The binder covers a helical face of subunit IIA of a PTS lactose/cellobiose transporter from Stoquefichus. This surface mixes charged and polar side chains with exposed aromatic rings, and the binder is a 123-residue nanobody (VHH). All structures and binding outcomes described here are computed rather than measured.

Target sequence: MNNIRENTISIIELTQRSYDAYKQALYFVKLGKPKESQYYFQQGDELLLQMSRIHAQMLSQDVEVNLLMVHIEDLLISVQLYKSMIKELLVFYTKFPTLKGN

Starting nanobody: QVQLQESGGGLVQAGGSLRLSCTASGRTFSSYDMGWFRQAPGKEREFVATVPKKADITDYADSVKGRFTISRDNAKNTVYLQMNSLKPEDTAVYYCAADSFILFYSDRYVKYWGQGTQVTVSS

The two are predicted to dock like this:
Amino acid sequence: MNNIRENTISIIELTQRSYDAYKQALYFVKLGKPKESQYYFQQGDELLLQMSRIHAQMLSQDVEVNLLMVHIEDLLISVQLYKSMIKELLVFYTKFPTLKGN
Amino acid sequence: QVQLQESGGGLVQAGGSLRLSCTASGRTFSSYDMGWFRQAPGKEREFVATVPKKADITDYADSVKGRFTISRDNAKNTVYLQMNSLKPEDTAVYYCAADSFILFYSDRYVKYWGQGTQVTVSS
């Protein structure tokens, strides 16, 4: 029944890996490798889904809102925002491929 | 659970070649990204190469691009690192790594490590 600490550690780790996966997707679109970019973007989406499932499980078990739960929600929102920004950058570099040479 | 066993390390002259192998035992090899890291004496462990599970895509550290080639054989549960044009700077313990995916930015999230194999490149 000490799942709260394990779930928190898992969400913190998944947050970092989600950031890194979406960043990797951007790296590959800049190299003109859209299939590789999509692979890592999908890995980011899988990690974000795992975060959402853990968060939902914690909400179903936690009868009180606390500072830890607020922090976990902040991490989820931050990854979703980052994903949205990366998605716009992927569209940009797809439309303007000559900017990749830098 | 996955257990990783490296082989193929040794002593080689500069300009020479060596092929590292890493065999995985345990659960489904094909569900993991595979990669290689290395650690020289007194230095932090660094990323070398990765080969993802779902696509035949690879990536390499800048210091080894054009010289090293990573590949995998899912039927043999084995990942390979072909190292050509070796330099003394390549001297290190080489570690096989497995995880749901391997990212170039940190080894902190790698779930499974091999024991390492020594590669020594003499000048």

Residues are numbered sequentially along each chain, not by an antibody scheme. In the starting model, the binder's CDR1 and CDR2 gather around target Y39, with CDR2 also reaching F28 and E36. CDR3 lies across target Q16, R17, D20, Q24, Y40 and L47. Every substitution is made in the binder, and each design is built on and compared with the current lead, initially the starting nanobody.

## Design 1: position 100

S to D at position 100, in CDR3, is predicted to disfavor binding. The original serine only grazes target R17 and Q43, and with aspartate the model cannot place the binder reliably. A nearby arginine might seem to invite an acid, but the binder's D99 already pairs with R17, and a second negative charge beside it may be hard to accommodate.

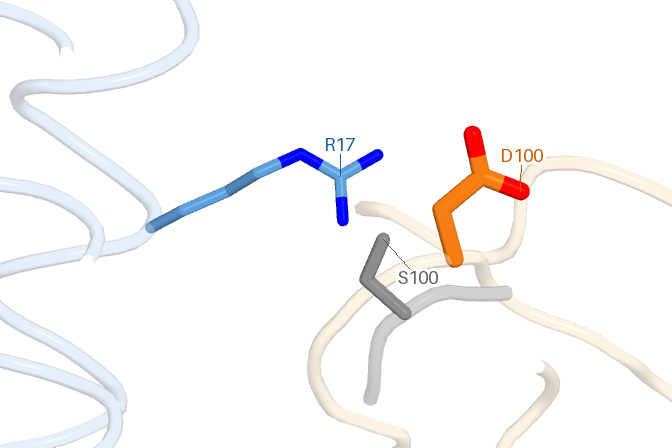
S to D at position 100 near target R17, with the old side chain in gray, the new one in orange and target residues in blue. In every panel, a dashed line is a polar contact in that particular model; the discussion ignores those that don't recur across predictions.

## Design 2: position 99

The computed binding call for D to E at position 99, in CDR3, is a loss. D99 forms a salt bridge with target R17, whereas the glutamate variant has no dependable docked arrangement. Since the charge is preserved, the likely issue is geometry: an extra methylene may misplace the carboxylate or disturb the base of the loop.

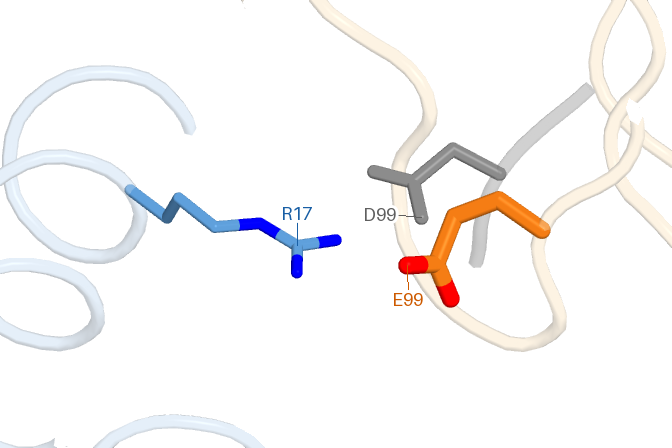
D to E at position 99, shown with target R17.

## Design 3: position 53

With K to Y at position 53, in CDR2, predicted affinity comes out behind the current lead. K53 hydrogen-bonds to target Y39, and the tyrosine variant yields no trustworthy complex. A rigid ring probably cannot reproduce the way lysine's slender chain delivers a donor to Y39.

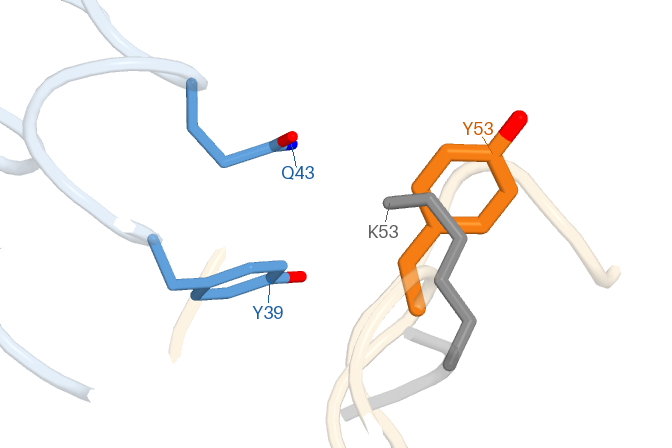
K to Y at position 53, shown with target Y39 and Q43.

## Design 4: position 99

Introducing D to Y at position 99 impairs modelled binding. The acid that pairs with target R17 is gone, and the binder's placement again becomes uncertain. Tyrosine can in principle stack against arginine, but this site appears to prefer a short, negatively charged partner. The starting nanobody remains the current lead.

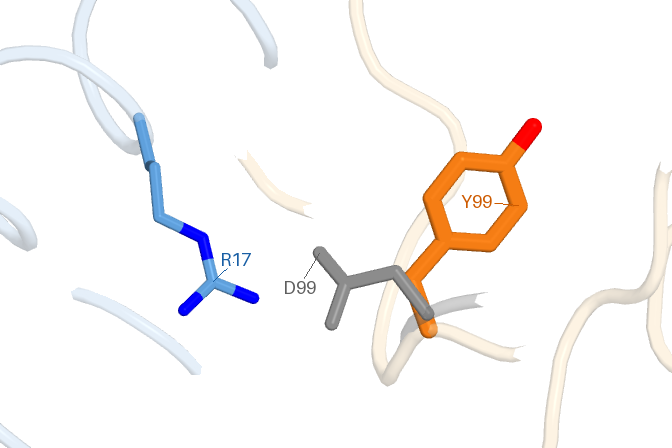
D to Y at position 99 beside target R17.

## Design 5: position 104

Swap F to R at position 104, in CDR3, and the nanobody is predicted to be a much stronger binder. F104 rests against target Q24. R104 keeps that contact, makes a backbone hydrogen bond to Q24, and extends to target Y27, which it both lies against and hydrogen-bonds. Arginine plausibly suits this spot because it combines a long packing surface with a polar tip.

Elsewhere, binder D59 and D62 gain hydrogen bonds to target Q24 and Y27, respectively. Binder A55 meets target Y39, while binder D33 loses its hydrogen bond to that residue. This design becomes the current lead.

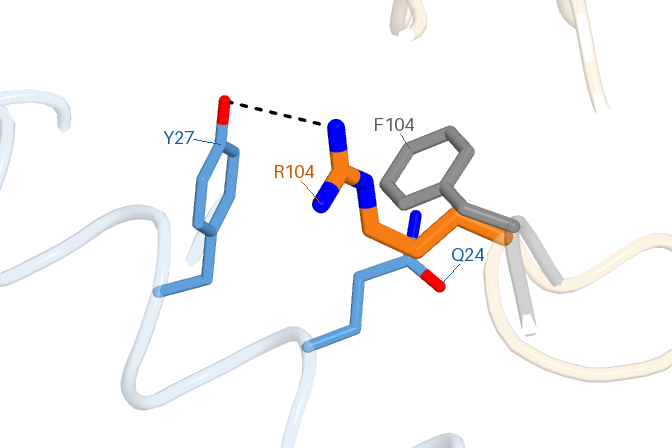
F to R at position 104, shown with target Q24 and Y27.

## Design 6: positions 59, 101 and 108

Together, D to Q at position 59, F to I at position 101 and R to T at position 108 strongly disfavor binding in the model. In CDR2, Q59 retains the aspartate's contacts with target Q24 and F28 and adds a hydrogen bond to Y40. In CDR3, I101 keeps the backbone hydrogen bond to target R17 and touches Y40 and Q43, but gives up the phenylalanine's packing against R17, E46 and L47. T108 loses the arginine's faint contact with target Q16.

Removing the broad ring at 101 is a plausible cause, although the three substitutions cannot be separated. None is kept.

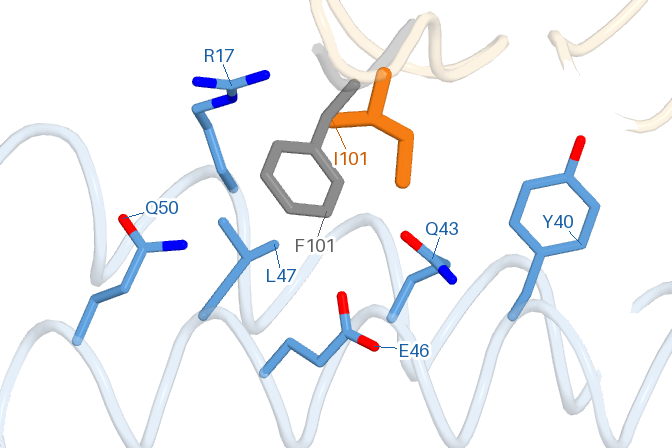
F to I at position 101 among target R17, Y40, Q43, E46, L47 and Q50.

## Design 7: position 52

For P to A at position 52, in CDR2, the predicted call is a gain. Both residues sit against target Y39, so the visible difference lies with their neighbors. Binder D33 and K53 now hydrogen-bond to Y39, and K54 contacts it in place of A55. Releasing proline's backbone constraint may let the loop settle better around the tyrosine. A52 joins R104 in the current lead.

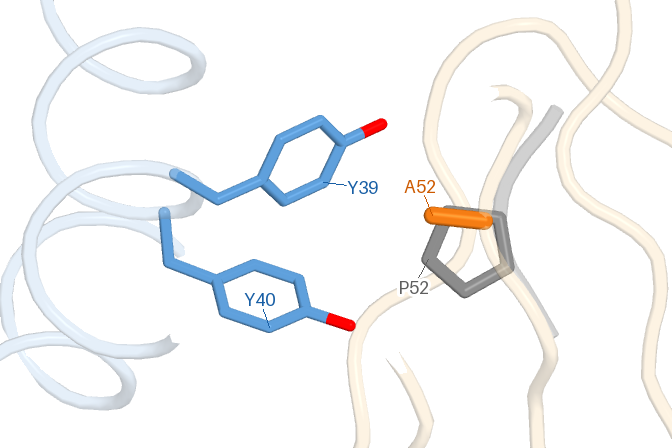
P to A at position 52, shown with target Y39 and Y40.

## Design 8: position 104

The computed affinity of the R to F variant at position 104 falls far behind the current lead. Phenylalanine keeps the backbone hydrogen bond to target Q24 and still touches Y27, but loses the packing against Q24 and the hydrogen bond to Y27. Binder F101 also shifts its contacts, leaving target E46 and gaining A21 and Y40. This reversal supports the inference from design 5 that a ring alone cannot replace arginine's reach and polarity. R104 stays.

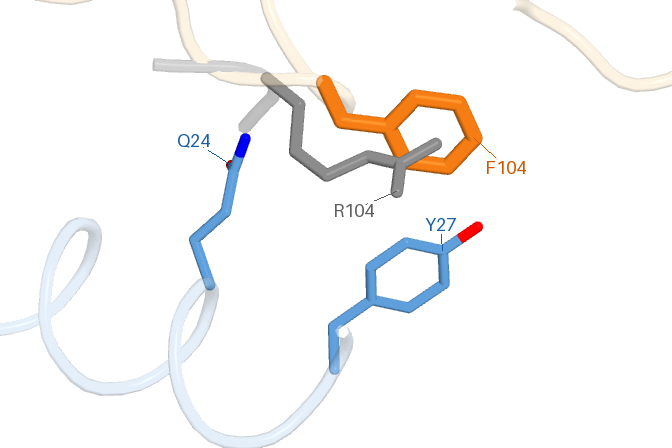
R to F at position 104 beside target Q24 and Y27.

## Design 9: position 105

When Y to R at position 105 is introduced into CDR3, predicted binding is severely impaired. Y105 lies across target D20, K23 and Q24. R105 instead contacts and hydrogen-bonds to Y27, and the whole binder shifts. New contacts form through binder I102 and R104, but hydrogen bonds are lost from K53 to target Y39, from D59 to target Q24, and from the F101 backbone to target R17.

The tyrosine's flat surface probably helps hold the binder in register, and a positive charge may be unwelcome near target K23. The substitution is dropped.

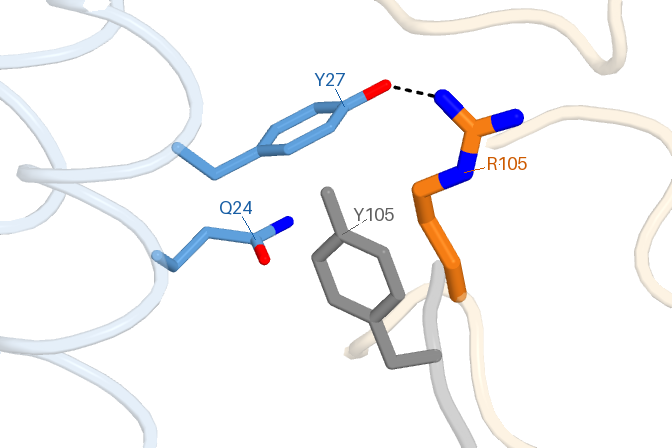
Y to R at position 105 with target Q24 and Y27, the old binder laid onto the new pose.

## Design 10: positions 99, 102 and 109

Swap in D to V at position 99, I to L at position 102 and Y to F at position 109, all in CDR3, and the expected result is a far weaker binder. In the current lead, D99 pairs with target R17, I102 brushes Y40, and Y109 covers E13, Q16 and R17. The variant cannot be docked with confidence. Losing the salt bridge fits the earlier results at 99, but the two conservative substitutions may also contribute. The current lead is unchanged.

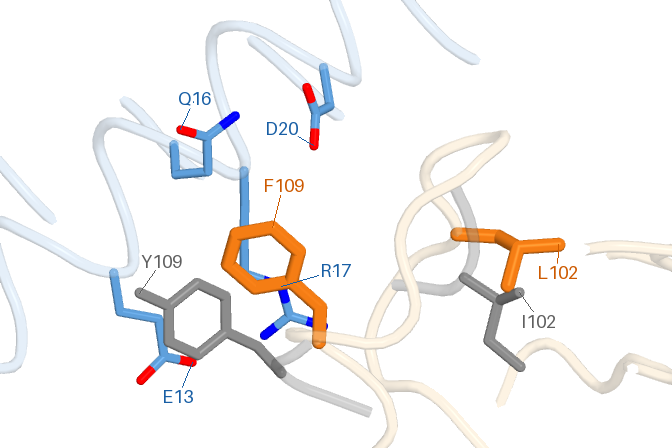
Y to F at position 109 and I to L at position 102 with target E13, Q16, R17 and D20, the variant laid onto the earlier design's pose.

## Design 11: positions 52, 100 and 103

The combination of A to V at position 52, S to T at position 100 and L to S at position 103 is predicted to favor binding. V52 stays against target Y39, and T100 makes only light contact with R17, Y39 and Q43. The clearest change is at 103, where leucine spans target R17, D20, A21 and Y40, while serine concentrates on D20 and hydrogen-bonds to it. A hydroxyl is a natural partner for this acid, though no substitution here can be credited alone.

Elsewhere, binder D33, D56 and F101 gain packing against target Y39, K35 and D20, respectively. Some contacts go, including the hydrogen bond from binder D59 to target Q24. All three substitutions enter the current lead alongside R104.

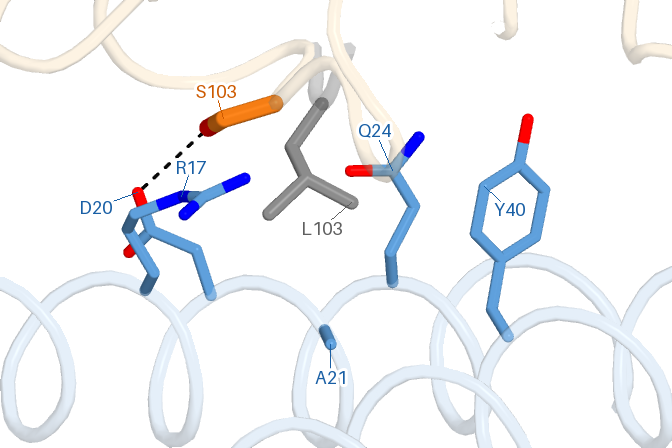
L to S at position 103 among target R17, D20, A21, Q24 and Y40.

## Design 12: position 105

The modelled call for Y to I at position 105 is a loss. Isoleucine touches only target K23, giving up the tyrosine's coverage of D20 and Q24, and binder framework residue K65 loses its hydrogen bond to target Y27. Together with design 9, this suggests that the site needs the breadth of a ring. Y105 is retained.

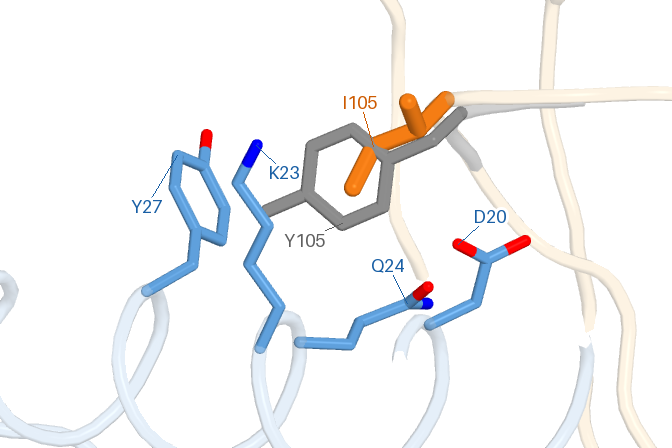
Y to I at position 105, shown with target D20, K23, Q24 and Y27.

## Design 13: positions 99, 107 and 110

With D to H at position 99, D to S at position 107 and V to I at position 110, all in CDR3, predicted affinity trails the current lead. H99 still touches target R17 but forms no salt bridge. Positions 107 and 110 make no persistent target contact before or after. Binder D56 and I57 also lose contact with target K35, and D33 no longer rests against Y39. The missing charge pair is the likeliest explanation, though it is not isolated, and the set is discarded.

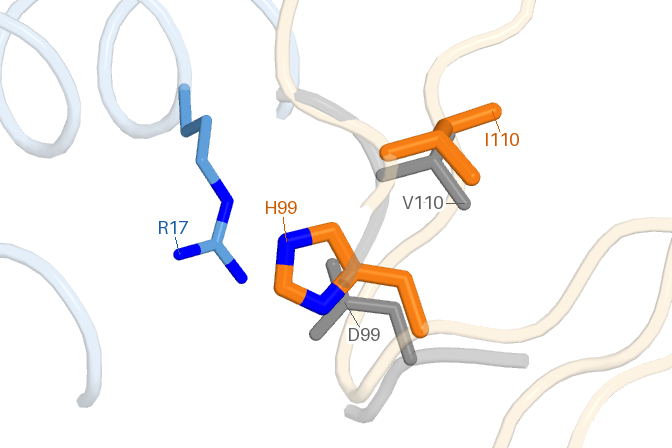
D to H at position 99 and V to I at position 110, shown with target R17.

## Design 14: position 101

Introducing F to Y at position 101 has little effect on computed binding. Tyrosine preserves most of the ring's packing, against target R17, D20, A21, Y40, Q43 and L47. It adds hydrogen bonds to Q24 and to the backbone of D20 and A21, and its own backbone bonds to R17. Binder D59 also regains its bond to target Q24. The cost of burying a hydroxyl may offset these additions. The current lead keeps F101.

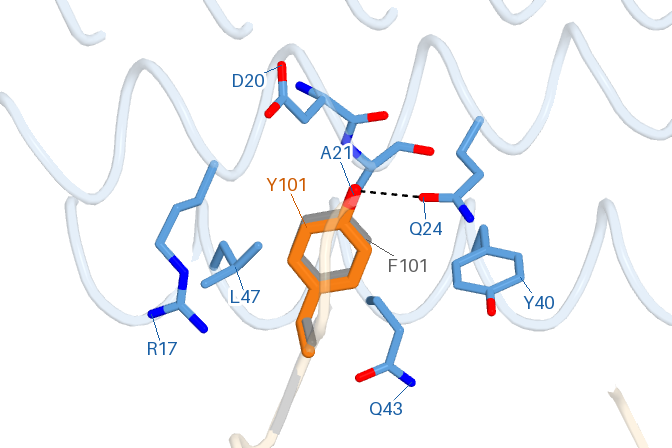
F to Y at position 101 among target R17, D20, A21, Q24, Y40, Q43 and L47.

## Design 15: positions 53, 99 and 111

Swap in K to R at position 53, D to Y at position 99 and K to D at position 111, and the model gives a much weaker binder. Neither R53 nor Y99 holds a lasting target contact, so the hydrogen bond to Y39 and the salt bridge to R17 both disappear. Position 111, in CDR3, stays off the target with either residue. Binder S103 also loses its hydrogen bond to target D20. The tyrosine at 99 is already unfavorable alone in design 4, but the shares of the other substitutions are unknown. None is carried forward.

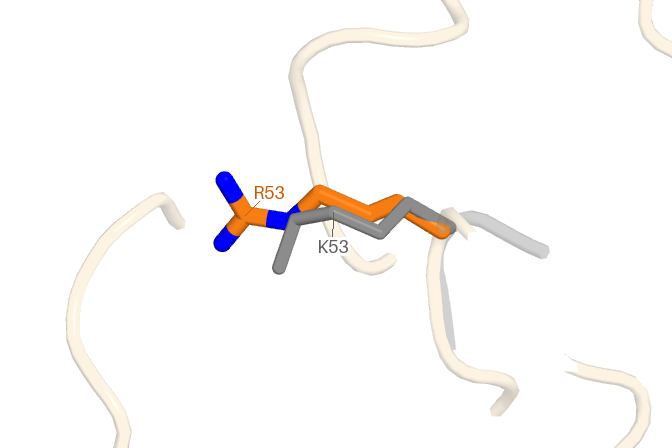
K to R at position 53, with the old binder laid onto the new pose and no target residue close enough to draw.

## Design 16: position 102

I to V at position 102, in CDR3, disfavors predicted binding. Isoleucine skims target Q24 and Y40, while valine skims only Y40. Farther away, binder D56 and I57 lose contact with target K35, and D33 loses its packing against Y39. The slight local contacts do not readily explain this result. I102 stays.

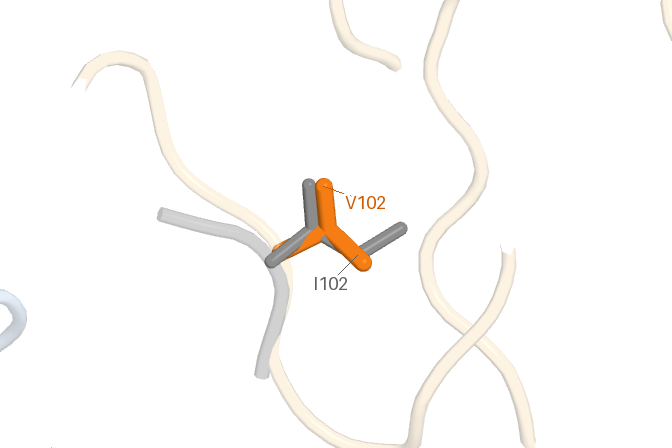
I to V at position 102, with no target residue close enough to draw.

## The resulting nanobody

Design 11 is the best overall, with a confidently modelled interface and far better predicted binding than the start. Its substitutions from the starting nanobody are P to V at position 52, S to T at position 100, L to S at position 103 and F to R at position 104.

Final sequence: QVQLQESGGGLVQAGGSLRLSCTASGRTFSSYDMGWFRQAPGKEREFVATVVKKADITDYADSVKGRFTISRDNAKNTVYLQMNSLKPEDTAVYYCAADTFISRYSDRYVKYWGQGTQVTVSS

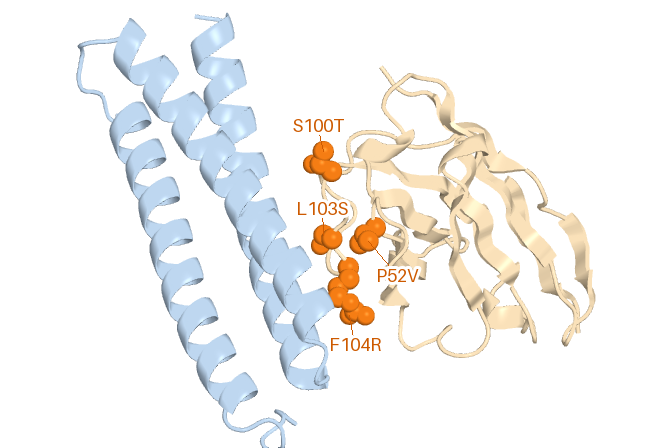
The whole final complex, with the target in pale blue, the binder in pale orange and side chains that differ from the start as orange spheres.

## What this target wants

Along CDR3, the predictions favor aspartate at binder position 99 to pair with target R17, and an aromatic ring at 101 to span the surface from R17 to L47, where F and Y perform about equally. They favor arginine at 104 for target Q24 and Y27, the best-supported gain, and tyrosine at 105 across D20, K23 and Q24. Serine at 103 supplies a hydrogen bond to target D20, although it and T100 are supported only in combination. Binder Y109 covers target E13, Q16 and R17 but is never varied alone.

Around target Y39, the predictions favor a small nonpolar residue other than proline at binder position 52, with K53 and D33 providing hydrogen bonds. Binder D56 forms a salt bridge with target K35, and I57 lies against K35, E36 and Y39.

The predictions argue against replacing D99, even with glutamate, and against an acid at 100, tyrosine at 53, valine at 102, phenylalanine at 104, or arginine or isoleucine at 105. Added hydrogen bonds alone do not ensure a predicted gain, so the favored approach is to keep the R17 salt bridge and the aromatic coverage intact while adding polar contacts around them.